# Minibinder design against DNA polymerase III subunit chi

The target is DNA polymerase III subunit chi from unclassified Betaproteobacteria.

Target sequence: MTRVDFYFNVSNQLSFACRLIRKVYYDSTINCWEPMLVFCSDKNKLNDFNELLYSFSSLDFLPHIEIGDQLEGKTPIILSQNPWIPVLPRRAKLLLNLDNKICQSFCSFDRVVELVGNMETEKLPAREKFVFYKNRGFEIHNHDIHGKA

Starting binder sequence: MEEEEEEEEEELLEEEEEDDDDKDEKLMRIVKKLVKRFLKFVKDLDKEDQEVLKQLLVRQIAKSFNLDPDELDQVKKMIKKFIKIKLEEREE

Folding the sequences together gives this model.
């Protein structure tokens, strides 16, 4: 059953997402058998994230591709603009949601990560997501990172 | 265990300084370290998956350093050479 992890008070969403992906990638015994999917329907935002993944740490090898690339299913990190994920050779176990809306296929994942920034404009969308998951009985874990790191 | 080398690599990776004439040496140093990380990652994967991930390593380096085609060709040769050297060292 899908578990939802909310990270609150995230001052820089894309930078935090890169660090989270790196941590999960290395914690999973440094292999590609537990792929992660990053969802963002906004093309410009996903492109910005893709560029940041390449550049945020020049010394980390973090293999990633976008869905539709010939290498899909062979990398531990997969980027998608489409909320309906095709069947991959290895099913992605973690969804990192960069949208302010629910990813349509979220039930297909073991874990969903939601990021909530500090801005007032982010609070209403985040509350709507939280209520959505709570009303449907999903296990929710909250992580407040403000002032902790 | 072999994990001792990893901790030393992390410390070494943070010592980079900018200099006008160090650009090529910085690139070589970073490529060398990335190849070590790559080889550690693909150690337990089959050869087909290793080739796929090697292509992604090349793509990452090209984008990280905004390489032109000639520079990219140099990096591909460096990667191939470092991989060959490291694999020969492990034959024992």

All structures and effects described here are computed, and none has been measured by experiment.

## The two helices and their connecting loop

As a result of L45->M/R59->H, predicted affinity toward the target is neither gained nor lost. The starting binder cannot be placed reliably on the target, so there are no earlier contacts to compare. In the mutant, binder M45 in the connecting loop grazes target K74, and H59 on helix 2 rests against target Y54. The starting sequence remains the working design.

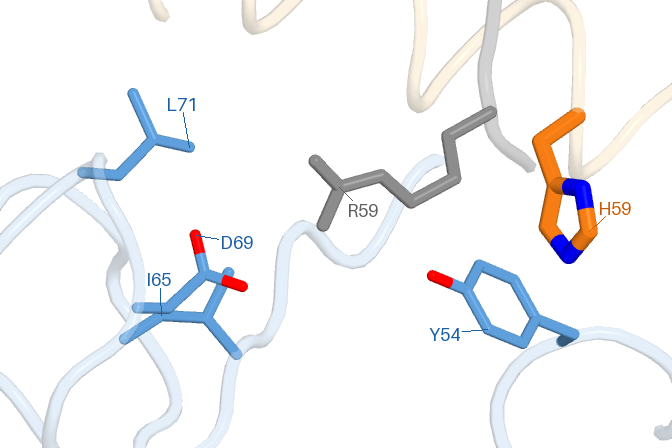
R59->H near target Y54, I65, D69 and L71, with the old side chain in gray, the new one in orange and target residues in blue. Throughout, dashed lines are the polar contacts of just the one model drawn; the text follows the consensus of the predictions, so the two can differ.

The predicted outcome of L53->I for engagement of the target is no change. This swaps one aliphatic side chain on helix 2 for another of the same size, and the binder still has no dependable placement. The change is dropped.

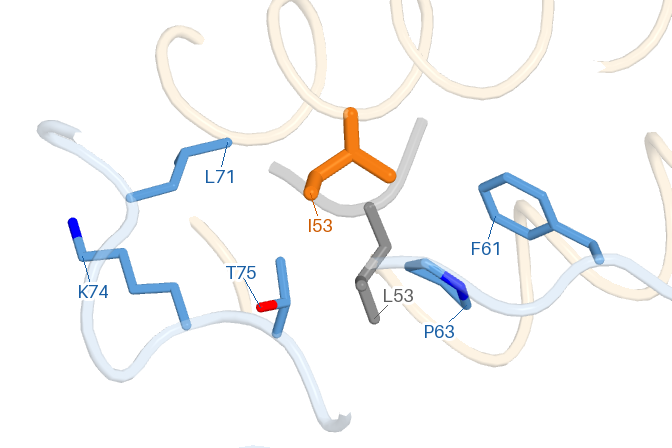
L53->I with target F61, P63 and L71.

The D49->K form of the binder is predicted to grip the target about as tightly as the starting design. The change reverses a charge early in helix 2, and the lysine lies against target W33. That contact brings no evident benefit, and the binder keeps D49.

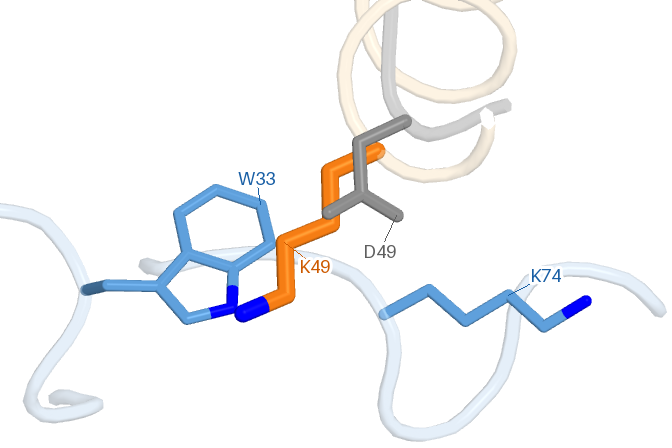
D49->K with target W33 and K74.

With L34->E/E48->R, predicted affinity is lost. Helix 1 trades a hydrophobic side chain for an acid, while helix 2 trades an acid for a base. Neither version has a trustworthy position on the target, so contacts cannot explain the result. Both changes are discarded.

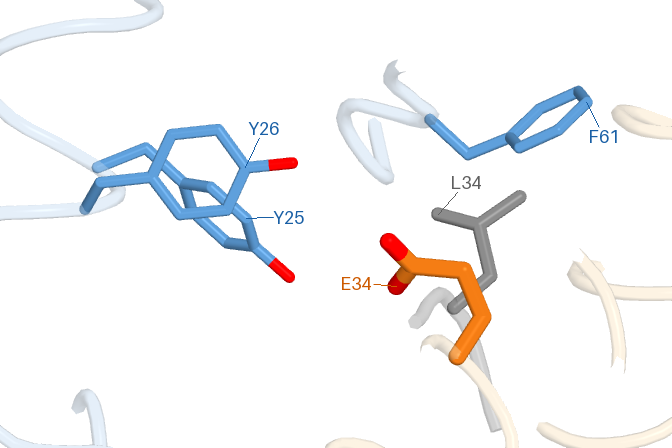
L34->E with target Y25, Y26 and F61, the old binder superimposed on the new pose.

The outcome of I30->N/L53->M is a large improvement in predicted engagement. The previously unplaced binder now sits with N30 of helix 1 against target L59 and M53 of helix 2 against target F61 and P63. Methionine is flexible and unbranched, and may fit this nonpolar patch in a way that leucine and isoleucine cannot, although its effect cannot be separated from that of N30. This mutant becomes the working design.

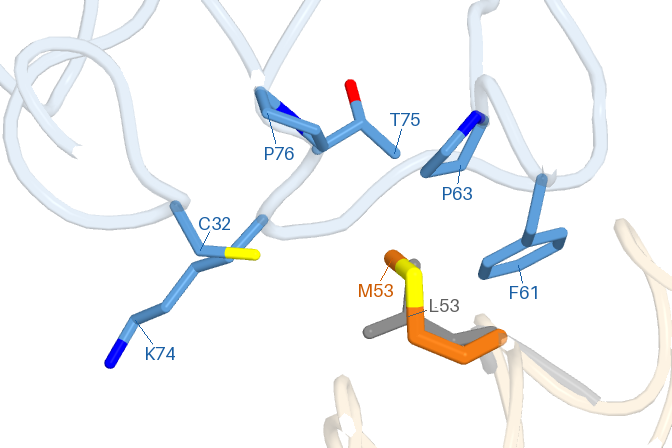
L53->M with target F61, P63 and P76.

## Helix 2 along target Y54 and L71

The L56->Q form is expected to hold the target less tightly than the working design. Binder L56 lies against target P63, I65 and L71. Glutamine instead contacts target Y54 and F61, forming hydrogen bonds to Y54 and the backbone of H64. The pose shifts, and although binder L34 reaches target L59, the salt bridge from binder R59 to target D69 is lost, as is packing on target Y25 and L71. The new hydrogen bonds apparently do not make up for this, and L56 stays.

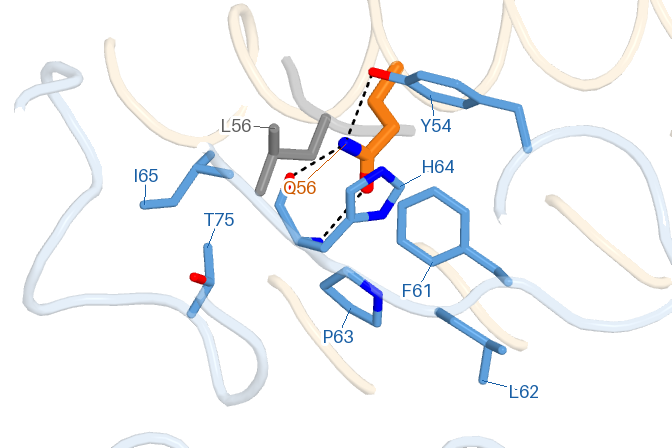
L56->Q with target Y54, F61, P63, H64 and I65.

As a result of V52->K, predicted affinity drops sharply. Binder V52 on helix 2 only brushes target L71 and E72, whereas the lysine presses against target K74, bringing like charges together. Binder M53 also loses its contact with target F61. Repulsion in this particular pose is a likely cause, and the mutant is set aside.

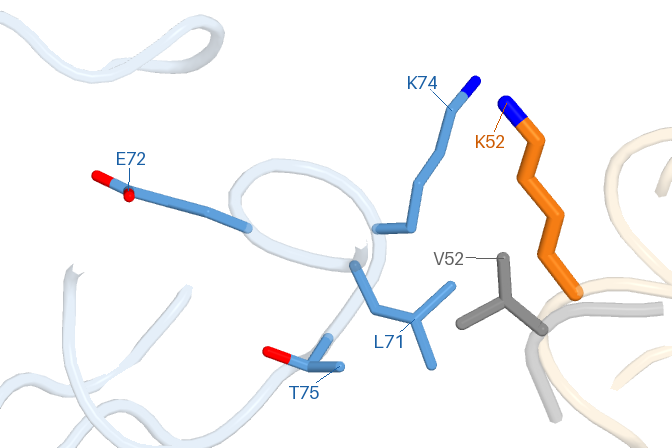
V52->K with target L71, E72 and K74.

For D20->P/F38->Y/L56->Q, the predicted outcome is a loss of engagement. On helix 1, position 20 has no lasting target contact with either side chain, and Y38 meets target F61 just as F38 does. Binder Q56 again leaves target P63, I65 and L71 to hydrogen bond with Y54 and H64, and the pose shifts. The resemblance to L56->Q alone suggests that glutamine accounts for much of the loss. The working design is unchanged.

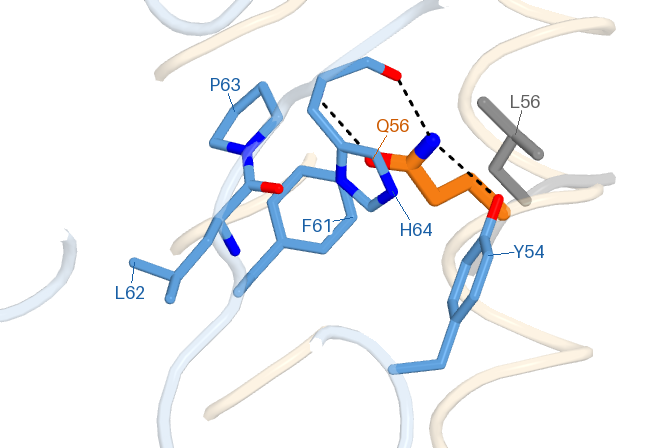
L56->Q with target Y54, F61, P63 and H64, the old binder overlaid on the new pose.

The F38->Y/V52->K/F65->N form is predicted to grip the target more tightly. Binder Y38 keeps the contact with target F61, while N65 on helix 2 only skims target S58, where F65 makes fuller contact. The pose shifts, and K52 now lies along target Q70 and L71 without the close approach to K74, which may explain why lysine is tolerated here.

In this pose binder M53 gains target L71, and binder Q60 forms hydrogen bonds to the backbone of target L53 and Y54. Binder N30 loses its packing on target L59, and binder R59 loses its salt bridge. No single change can be credited, and all three enter the working design.

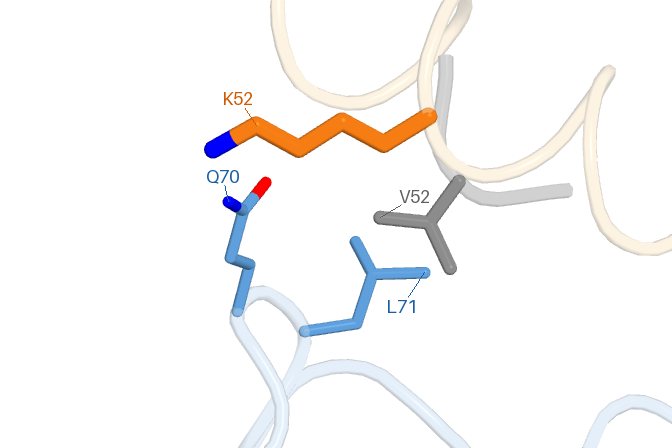
V52->K with target Q70 and L71, the old binder overlaid on the new pose.

## The surface around target F61 and P63

With F41->A/L57->Y/R59->Y, a great deal of predicted affinity is lost. Binder F41 on helix 1 covers target P63 and P76, while alanine scarcely reaches F61 and P63. Binder Y57 stays on target F61, and Y59 trades the arginine's hydrogen bond to target Y54 for one to E51. The pose shifts, separating binder L56 from target L71 and breaking the bonds from Q60 to the backbone of target L53 and Y54. Those losses may matter, but cannot be assigned to one change. None of the three is kept.

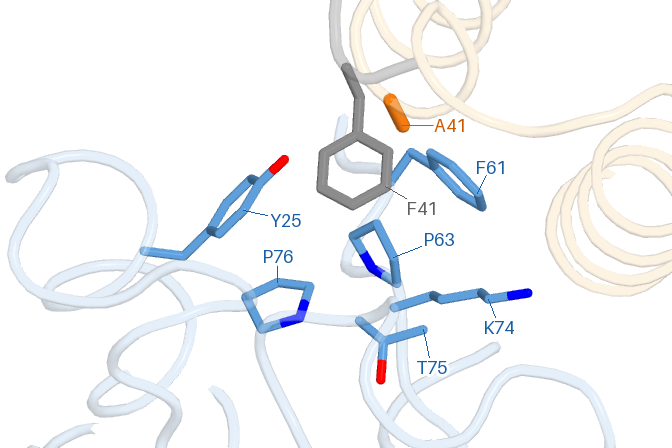
F41->A with target F61, P63 and P76.

The outcome of F41->N/R59->H is essentially no change in predicted engagement. Binder N41 gives up the ring's contacts with target P63 and P76 but forms a hydrogen bond to target Y25. Binder H59 still leans on target Y54, without the arginine's hydrogen bond. Gains and losses may cancel, which suggests that position 41 can use a polar group. The working design stays as it is.

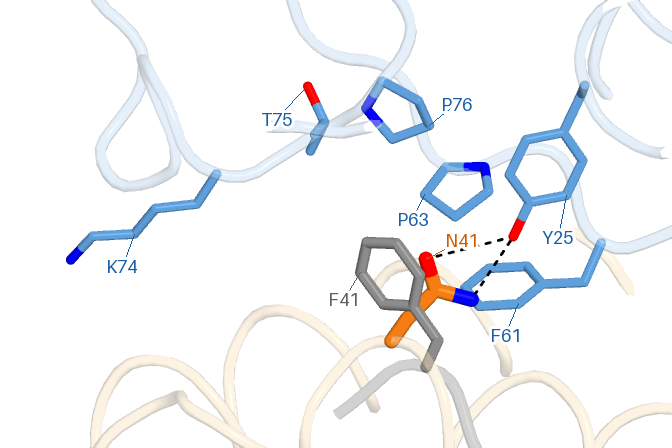
F41->N with target Y25, P63 and P76.

The N30->Y/L57->F/Q60->I form is expected to grip the target far less tightly, and it can no longer be placed reliably. In the working design, binder N30 is at the fringe near target S58 and L59, and L57 sits on target F61. Binder Q60 forms hydrogen bonds to the backbone of target L53, Y54 and L62. Isoleucine has no polar side-chain atoms to make those bonds, which is a plausible cause, though the two new rings may also fit poorly. The mutant is dropped.

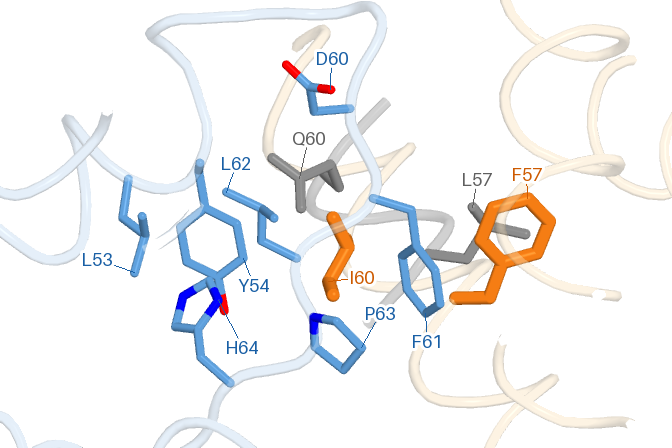
Q60->I and L57->F with target L53, Y54, F61 and L62.

As a result of L56->Q/S64->G, predicted affinity is neither gained nor lost. Binder Q56 exchanges the leucine's contact with target L71 for hydrogen bonds to Y54 and the H64 backbone. Further along helix 2, G64 makes only light contact where serine sits against target S55 and S58. Binder Q60 loses its bond to the target Y54 backbone, while binder E16, N30 and F41 gain contacts with target S57, L59 and T75, respectively. The cost of Q56 therefore seems to depend on its surroundings. Neither change is carried forward.

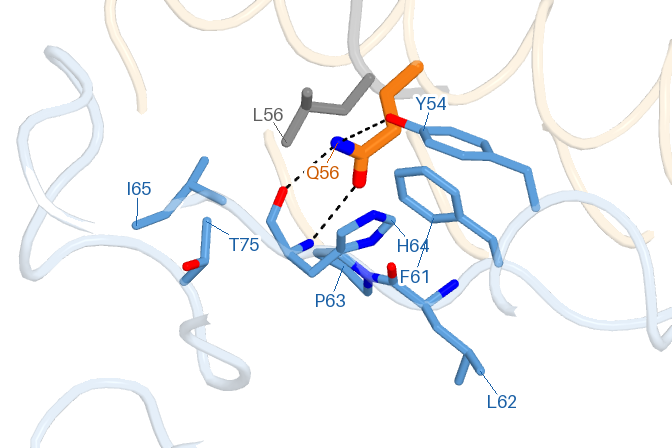
L56->Q with target Y54, H64 and I65.

The predicted outcome of F41->H is an improvement in engagement. Histidine retains the phenylalanine's contacts with target P63 and P76, extends them to Y25, I30 and F61, and forms a hydrogen bond to Y25. Binder E48 also gains a backbone hydrogen bond with target Q70. Histidine appears to combine the flat ring of phenylalanine with the hydrogen bonding of asparagine, while alanine offers neither. Made alone, this change can be credited with the gain, and it joins the working design.

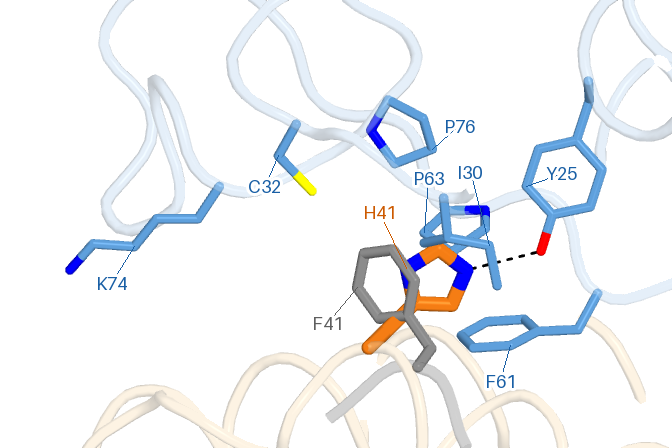
F41->H with target Y25, I30, F61, P63 and P76.

## The N-terminal loop and the flanks of the site

The E4->F/E8->I form is predicted to hold the target less tightly. Neither glutamate in the binder's N-terminal loop has a persistent target contact, whereas F4 reaches target V24 and I8 reaches target L20. Meanwhile binder H41 loses target F61. Hydrophobic contact away from the main site seems not to compensate for a poorer fit within it, and the glutamates stay.

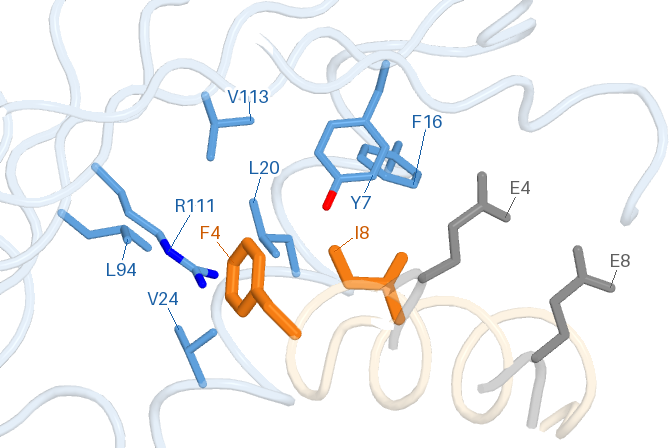
E8->I and E4->F with target L20 and V24, the old binder superimposed on the new pose.

With E8->A/L56->Y, predicted affinity falls steeply. Binder position 8 remains without a stable contact, so position 56 is the likelier cause. Leucine there spans target F61 and L71, while tyrosine lies against Y54, H64 and I65. Binder R37 leaves target Y26 and gains a salt bridge to target D60, H41 loses its packing on target Y25, and E48 loses its bond to target Q70. The larger ring probably disturbs the seating of both helices. Both changes are discarded.

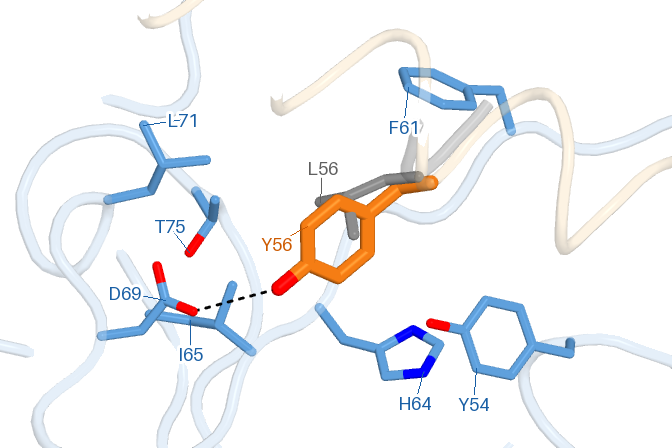
L56->Y with target Y54, F61, H64, I65 and L71.

For L45->F, the outcome is a loss of predicted engagement. Both side chains in the binder's connecting loop rest on target K74. With phenylalanine, however, binder H41 gains a hydrogen bond to the target K74 backbone and loses its packing on Y25 and F61, and the bond from binder E48 to target Q70 disappears. The rigid ring may nudge its neighbours out of place, so L45 is retained.

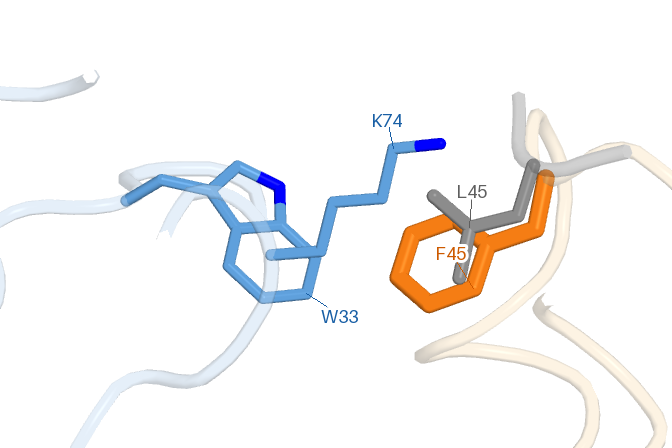
L45->F with target W33 and K74.

## The complete interface

The best design overall carries I30->N/F38->Y/F41->H/V52->K/L53->M/F65->N. It is predicted to bind far better than the starting design, and its interface is modelled with confidence.

Final binder sequence: MEEEEEEEEEELLEEEEEDDDDKDEKLMRNVKKLVKRYLKHVKDLDKEDQEKMKQLLVRQIAKSNNLDPDELDQVKKMIKKFIKIKLEEREE

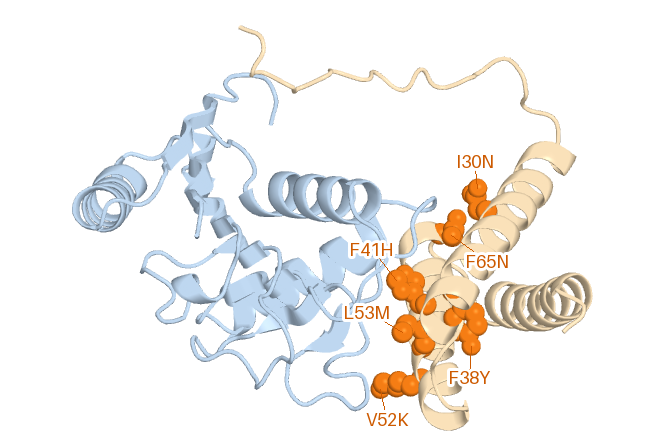
The final complex, with the target in pale blue, the binder in pale orange and side chains that differ from the start as orange spheres.

The predictions favor a largely nonpolar cover over target F61, P63 and L71, supplied by binder L34, Y38, M53, L56 and L57. Methionine is the preferred residue at 53, though it was only introduced together with N30. Neither glutamine nor tyrosine improves on leucine at 56. Position 41 does best with histidine, a compact ring that can also hydrogen bond to target Y25.

Around this core, the predictions favor polar side chains with matching partners. Binder Q60 bonds to the backbone of target L53, Y54 and L62. Binder D49, K52 and K63 form salt bridges with target K74, D69 and E51, respectively. Binder R37, L45, R59 and S64 line the rim at target Y26, K74, Y54 and S55, with position 59 apparently tolerating histidine.

The models argue against bulky rings at binder positions 45 and 56, a positive charge placed close to target K74, and added hydrophobic residues in the N-terminal loop. Less certainly, since the evidence comes from combined changes, they also argue against shrinking position 41 to alanine or removing the amide of Q60.